The target was the ATP synthase epsilon chain from Alphaproteobacteria, and the binder was a nanobody, a small single-domain antibody, with residues numbered straight along each chain.

Target sequence: MSDLIKINIVTPLELLKSKETKMSVLPGSEGDLGVMSRHTPLMTLLNRGVIKLFDENNSLSDKIAVDGGVADISEEGITVLSERAEIIGSNSSNKQILEEKINDLNLKLKKPEIAEDKTLKDELEFLNFVLEKSN

Starting binder: EVQLVESGGGLVQAGGSLRLSCVASGITLSNRALAWYRQPPGNERDWVATIYEKISLYADSVKGRFTVSRDNAKNTLYLQMNSLEPEDTATYYCWDPQNKIWGQGTLVTVSS

Folding the sequences together gives this model.
Amino acid sequence: MSDLIKINIVTPLELLKSKETKMSVLPGSEGDLGVMSRHTPLMTLLNRGVIKLFDENNSLSDKIAVDGGVADISEEGITVLSERAEIIGSNSSNKQILEEKINDLNLKLKKPEIAEDKTLKDELEFLNFVLEKSN
Amino acid sequence: EVQLVESGGGLVQAGGSLRLSCVASGITLSNRALAWYRQPPGNERDWVATIYEKISLYADSVKGRFTVSRDNAKNTLYLQMNSLEPEDTATYYCWDPQNKIWGQGTLVTVSS
């Protein structure tokens, strides 16, 4: 019998992560929430934060940044729905891609007609959060 | 084979309402996230709304005016659009982020 629970992390554009985990720690609006198999069904809001996935050896296997959202916990698994999410990697190529995205957004926001675009400002703030957590 | 087919688009006056449908085949809607996007003329596709079970998220530009819902018995996703504005003119698409499948789109034109 498996003591693993499936987590799916979904953004509007993609299924960002799908994995069997021993435990998932979610940045719940009322505090971090550790979820394992057979957790009581629960639906909770998420803060901007980092989802941490732990493998069957209780080792941290993945970190995923989310910018708010909702988590639905059921007997079938965990689904996270977030407008913005990024896999946090530590290698230099992942960091470089992230910095290029940030630079592109900063250039776009220098244009007067775009400088007040809330969506782009929110994305930039989130990517800076991701970069901070990559260190 | 997974298919998504939108319908319900048309011409509507500003301030009016319209309800779009997206009929899915090859999948069931339960335990699945599905999204609405729109593509204004000459622009890229913009996210509108996403639904998973009873949970929905909306782009800021449509909050309070649009409601996404579903009917599992009909395998259909809906987008109720109220208080329509000319800026809402676009081709509206249904999107399955898990299978990466788009519908064909349905055109909504909002006249002033």

All the structures and outcomes that follow were computed: a structure prediction model's judgement of the interface, not a laboratory assay, decided how each variant was labelled.

The first round carried one mutation, I55E, in the binder's second CDR loop. The interaction made by the I55E variant was predicted to lose a great deal of strength against the baseline, which here was the starting binder. In that binder, I55 sat against M43 and V70 of the target, two oily side chains. With glutamate there, the model could no longer place the binder with confidence, so there were no new contacts to read. A likely reason is charge: a carboxylate gains nothing from greasy neighbours and gives up water to sit beside them. The starting binder remained the baseline.

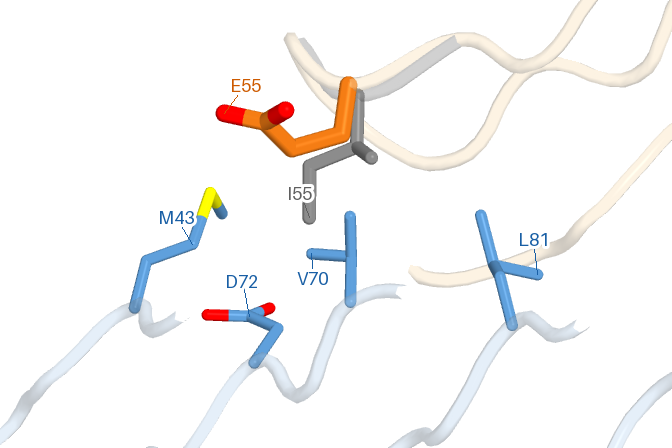
Close-up of I55E with target residues M43, V70, D72 and L81; the old side chain is gray, the new one orange and the target's residues blue. Each close-up shows one of several predicted models, with close polar atoms joined by dashes; only those that persist from model to model count as bonds in the text.

Next came A33W/I55R, one mutation in the first CDR loop and one in the second. The binder bearing A33W/I55R was predicted to underperform the baseline by a wide margin. Before the change, the binder's small A33 rested on V10 of the target, and I55 covered M43 and V70. Afterwards neither new side chain had a trustworthy position. Arginine brings charge to the same oily spot, and tryptophan brings a lot of bulk where there had been a methyl group. Either could be to blame, and this pair can't tell us which. The starting binder stayed in place.

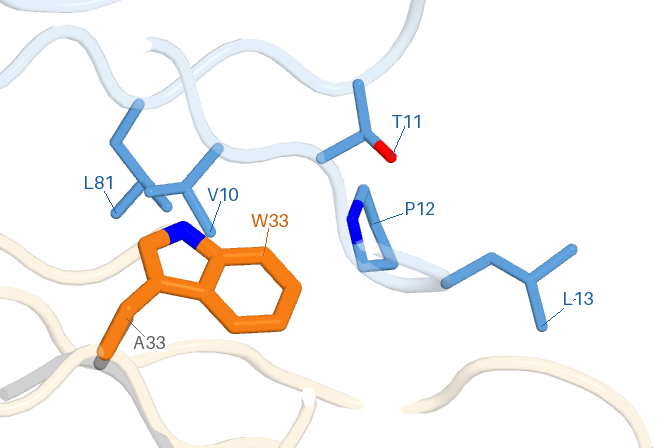
Close-up of A33W, laid onto the earlier design's pose, with target residues V10, T11, P12, L13 and L81.

Round three was Q98T, in the third CDR loop. Model output for Q98T: improved binding to the target, by a plain margin. Now look at the contacts, because they don't explain it. Q98 had packed against the target's L15, and the shorter T98 only grazed it. So a contact shrank while the prediction rose. Threonine is smaller and still polar, which may suit this spot, but that's as far as the evidence goes. Q98T was carried forward, and the binder with T98 became the new baseline.

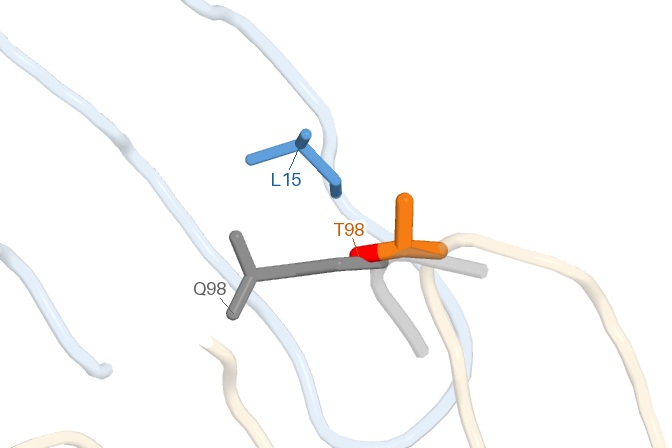
Close-up of Q98T with target residue L15.

On that background, the fourth round paired T50H/Y52V, both in the second CDR loop. The interaction made by the T50H/Y52V variant was expected to be far weaker than the baseline's. In the baseline, the binder's T50 touched L81 of the target, while Y52 hydrogen-bonded to N8 and lay against N8, V10 and T79. Valine has no hydroxyl and no ring, so it couldn't reproduce what the tyrosine did. Histidine is also bulkier than threonine. The pose was lost with both changes present, so the blame can't be divided. The baseline was unchanged.

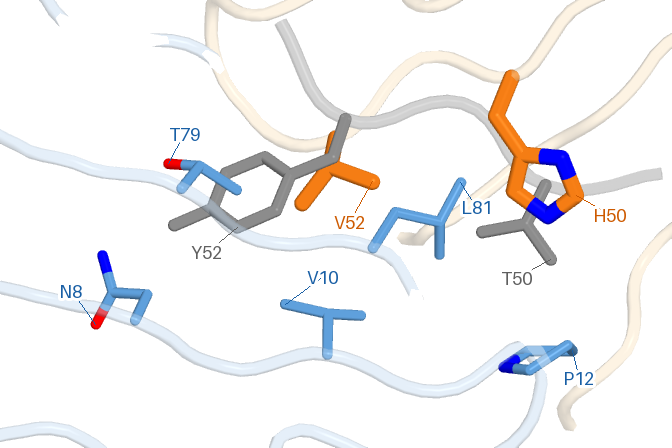
Close-up of T50H and Y52V with target residues N8, V10, P12, T79 and L81.

Then came A35Y/L57Y, which put a tyrosine at the end of the first CDR loop and another in the second. The binder bearing A35Y/L57Y fell far short of the baseline in the prediction. A35 had made only a glancing contact with the target's P12, whereas L57 had been packed against L81 and S82. Both replacements were large and aromatic, and no confident placement survived. Added bulk is the natural suspect, though this round doesn't say at which of the two positions. Neither mutation was kept.

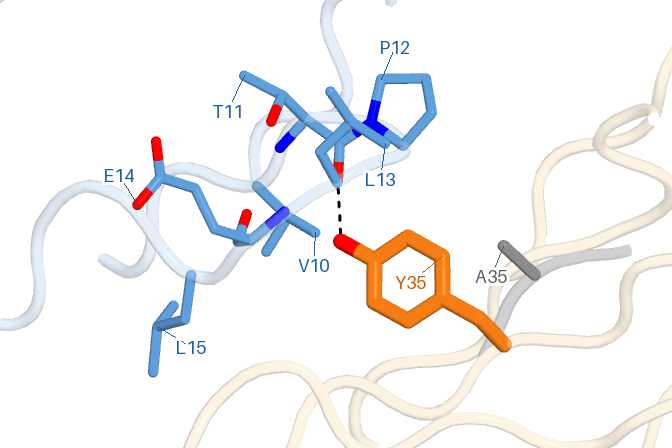
Close-up of A35Y with target residues V10, T11, P12, L13, E14 and L15.

The sixth round went back to position 98 with T98L. Model output for T98L: badly impaired binding to the target. And yet the binder's new leucine did pack on the target's L15, oily against oily, which looks like a gain on paper. Elsewhere, Y52 of the binder lost its contact with V10. Put this beside Q98T and you see that touching L15 more firmly didn't track with a better prediction. Leucine's lack of any polar group may count against it here, but the contacts alone don't settle the matter. T98 stayed.

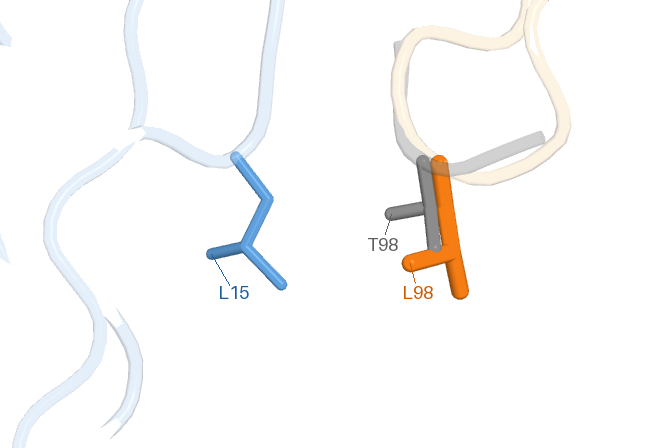
Close-up of T98L with target residue L15.

After that we had I55L/P97L, in the second and third CDR loops. The interaction made by the I55L/P97L variant was predicted to lose strength against the baseline, plainly but not drastically. This one had a readable pose, and it was busier than before. L55 kept the target's M43, V70, T79 and L81 and added A71 and D72. L97 kept E14 and added P12 and L13. Other binder residues gained too: Y52 reached L81, E53 hydrogen-bonded to T79, and K54 lay against D72. More contacts, then, and a poorer prediction. Nothing in that list explains the drop, and the two leucines weren't separated. The baseline held.

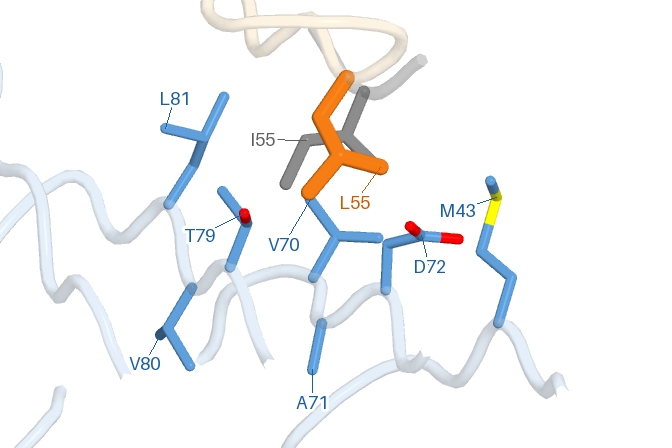
Close-up of I55L with target residues M43, V70, A71, D72, T79, V80 and L81.

Round eight was a single mutation, L57G, in the second CDR loop. The binder bearing L57G was predicted to do much worse than the baseline. This time position 57 stood alone, so the effect belongs to it. L57 had packed against L81 and S82 of the target. Glycine has no side chain to offer them, and the confident pose disappeared. The simplest inference is that the interface relied on that leucine's oily bulk. L57 was retained.

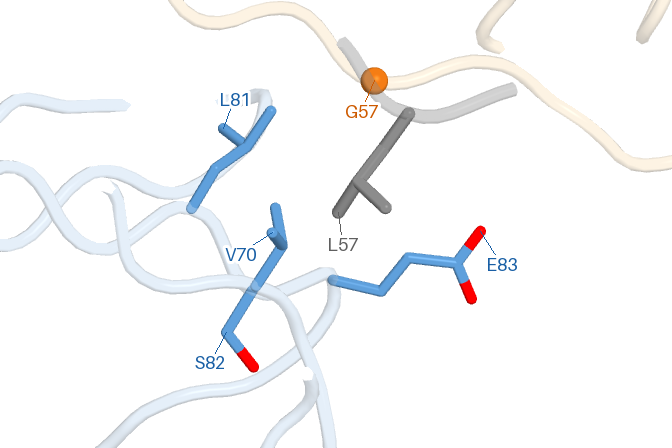
Close-up of L57G with target residues V70, L81, S82 and E83.

The next pair was A33F/S56N, one mutation in the first CDR loop and one in the second. Model output for A33F/S56N: strongly impaired binding to the target. The binder's A33 had been resting on the target's V10, and S56 had only brushed L81. Neither replacement could be placed reliably. Phenylalanine is the more drastic change in size, so crowding near V10 is a fair guess, but S56N was present as well and can't be cleared. The baseline carried on as before.

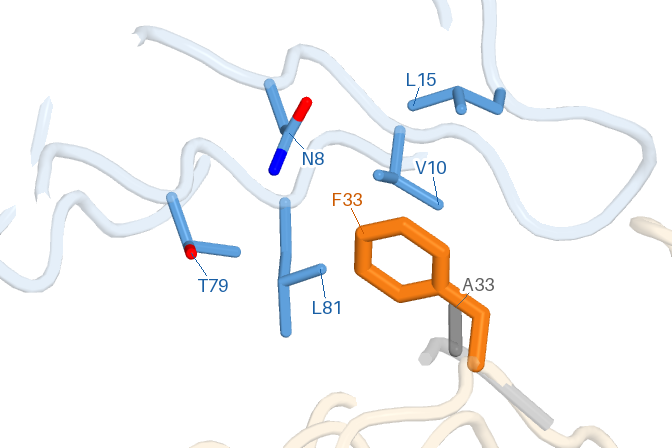
Close-up of A33F with target residues N8, V10, L15, T79 and L81.

Back to position 57, now with L57F. The interaction made by the L57F variant was predicted to be much weaker than the baseline's. Phenylalanine is just as oily as leucine, so greasiness by itself wasn't enough beside the target's L81 and S82. What differs is the shape: a flat, larger ring in place of a compact branched chain. That ring may not fit, although with no confident pose we couldn't see where it went. Leucine stayed at 57.

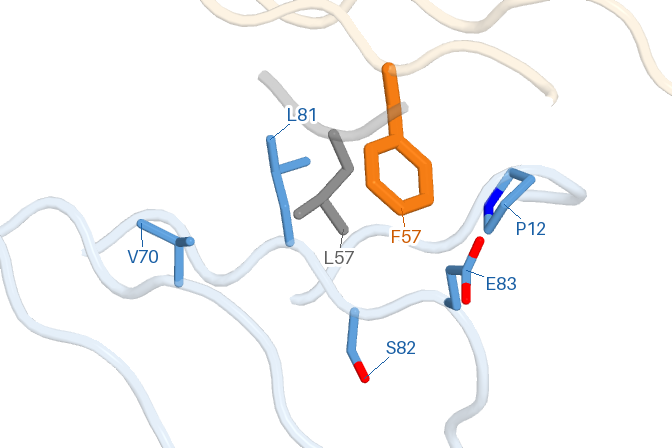
Close-up of L57F with target residues P12, V70, L81, S82 and E83.

The same position then took a charge, in L57E. The binder bearing L57E was predicted to trail the baseline by a long way. Glutamate is closer to leucine in size than glycine or phenylalanine is, but it carries a negative charge, a poor partner for the target's L81. The target's acidic E83 is also nearby, which could make matters worse. Once more the pose dissolved, and L57 was kept.

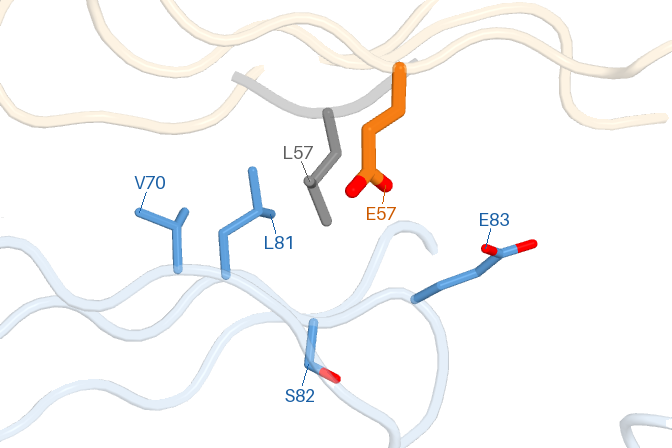
Close-up of L57E with target residues V70, L81, S82 and E83.

Round twelve was T50W, alone at the start of the second CDR loop. Model output for T50W: severely impaired binding to the target. The binder's T50 had made a modest contact with the target's L81. Tryptophan is oily enough to like a leucine, but it is far larger than threonine, and the model lost its confident placement. Too much bulk is the likeliest reading, and here no second mutation muddied it. The baseline still had T50.

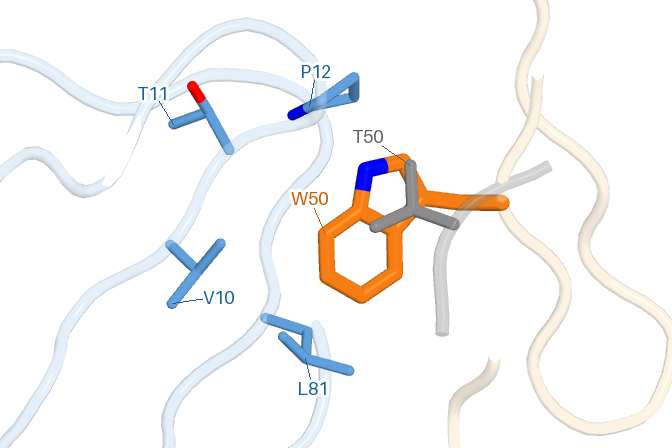
Close-up of T50W with target residues V10, T11, P12 and L81.

Then K54R/P97A, in the second and third CDR loops. The interaction made by the K54R/P97A variant was predicted to gain strength over the baseline, by a plain margin. K54 of the binder had barely met the target's M43; R54 formed a salt bridge with D72, positive against negative. At 97, alanine kept the contact with E14 and added L13. The binder's K100 also formed a salt bridge with E14, while Y37 lost its hydrogen bond to the backbone of P12. The new charge pairing is an attractive explanation, but the two mutations arrived together and share the credit. Both were carried forward, giving a new baseline with R54, A97 and T98.

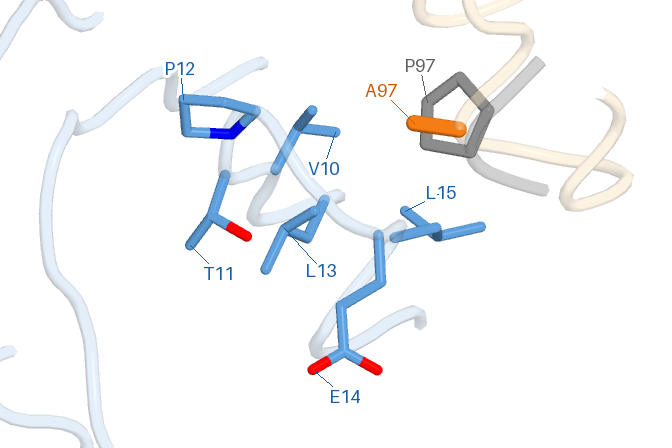
Close-up of P97A with target residues V10, T11, P12, L13, E14 and L15.

On this new baseline came I55A. The binder bearing I55A was predicted to perform about like the baseline. That's instructive, because I55 had been touching the target's M43, V70, T79 and L81, and A55 kept only L81. The binder's Y37 regained its hydrogen bond to the backbone of P12, which may have offset some of the loss. So a small oily residue was tolerated at 55, which makes charge, rather than lost contact, the better explanation for the I55E result. Isoleucine remained in the baseline.

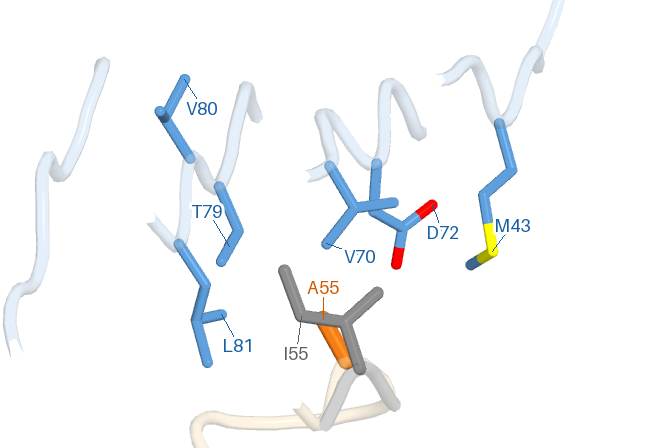
Close-up of I55A with target residues M43, V70, D72, T79, V80 and L81.

Next, Y52H/L57Y, both in the second CDR loop. Model output for Y52H/L57Y: heavily impaired binding to the target. The binder's Y52 had been hydrogen-bonding to N8 and packing on N8, V10 and T79, while L57 covered L81 and S82. Histidine is polar and aromatic but smaller than tyrosine, and tyrosine at 57 is bigger than leucine and more polar. Given how the single mutations at 57 fared, L57Y could be enough to sink this pair, but that wasn't shown. Neither change was adopted.

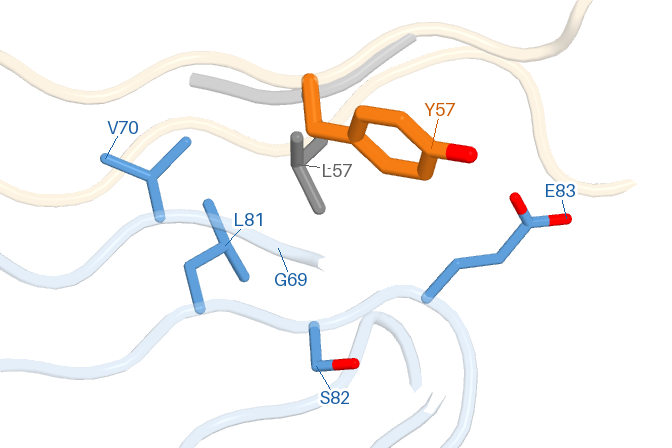
Close-up of L57Y, laid onto the earlier design's pose, with target residues G69, V70, L81, S82 and E83.

The following round was T50I/A97W, in the second and third CDR loops. The interaction made by the T50I/A97W variant was predicted to be far weaker than the baseline's. T50 had been touching P12 and L81 of the target, and A97 had been lying on L13 and E14. Going from alanine to tryptophan is a huge jump in size, so crowding at 97 is a reasonable suspicion. Isoleucine also removed threonine's hydroxyl, and the pair can't be untangled. T50 and A97 stayed.

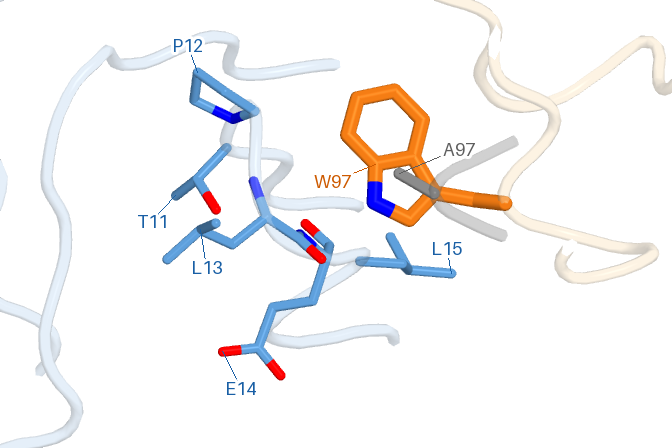
Close-up of A97W with target residues T11, P12, L13, E14 and L15.

Then came N99S, in the third CDR loop. The binder bearing N99S was predicted to perform much like the baseline. Neither N99 nor S99 held a steady contact with the target, which fits a quiet result. There was some reshuffling: the binder's L57 picked up G69, Y52 stopped packing on N8, and K100 lost its salt bridge to E14. That bridge went without a clear predicted cost, so it may be helpful but hardly looks essential. N99 was kept.

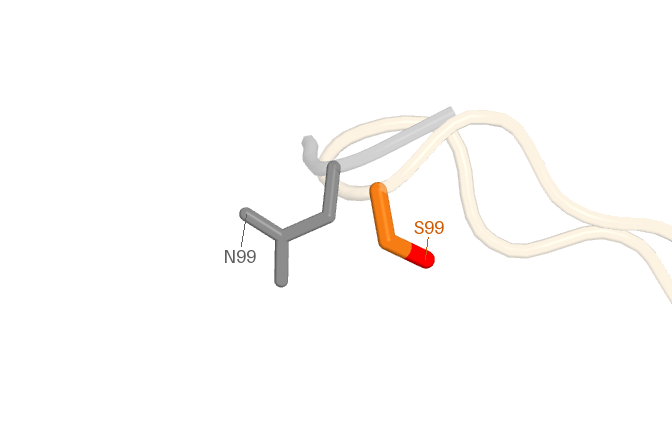
Close-up of N99S, with no target residue close enough to be drawn.

That left the binder with Q98T, K54R and P97A as the best overall, predicted to be far better than the starting one.

Best binder: EVQLVESGGGLVQAGGSLRLSCVASGITLSNRALAWYRQPPGNERDWVATIYERISLYADSVKGRFTVSRDNAKNTLYLQMNSLEPEDTATYYCWDATNKIWGQGTLVTVSS

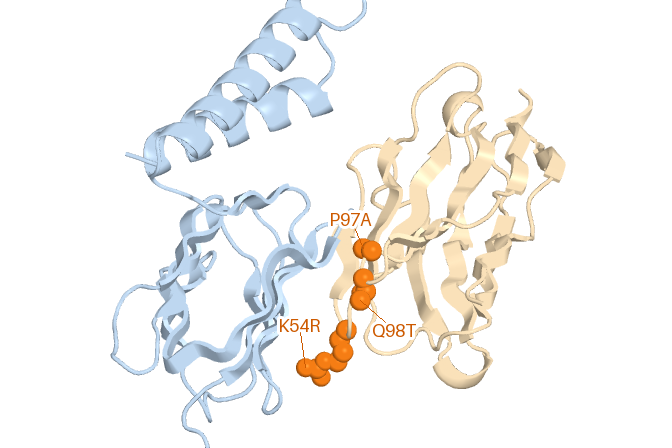
The whole final complex, with the target pale blue, the binder pale orange, and the side chains that differ from the start shown as orange spheres.

So what does this target want from a binder? The predictions favor a snug, mostly oily fit against V10, P12, L13, M43, V70 and L81 of the target, with positive charge kept for its acidic residues.

On the binder, position 57 gave the clearest message: keep leucine, since glycine, phenylalanine and glutamate each failed alone. Position 50 favors threonine, and tryptophan there is to be avoided. Position 55 wants an uncharged, oily side chain; alanine did about as well as isoleucine, while glutamate failed. At 98, threonine was preferred to both glutamine and leucine, for reasons the contacts don't reveal.

Other lessons are softer, because mutations came in pairs. Keep 33 small, keep tyrosine at 52, and prefer arginine at 54, where it can meet D72, with alanine at 97. Binder residues Y37, W47 and W95 also touched the target, but they were never varied, so their importance remains untested. And don't simply count contacts: here, some variants that touched more of the target were predicted to bind less well.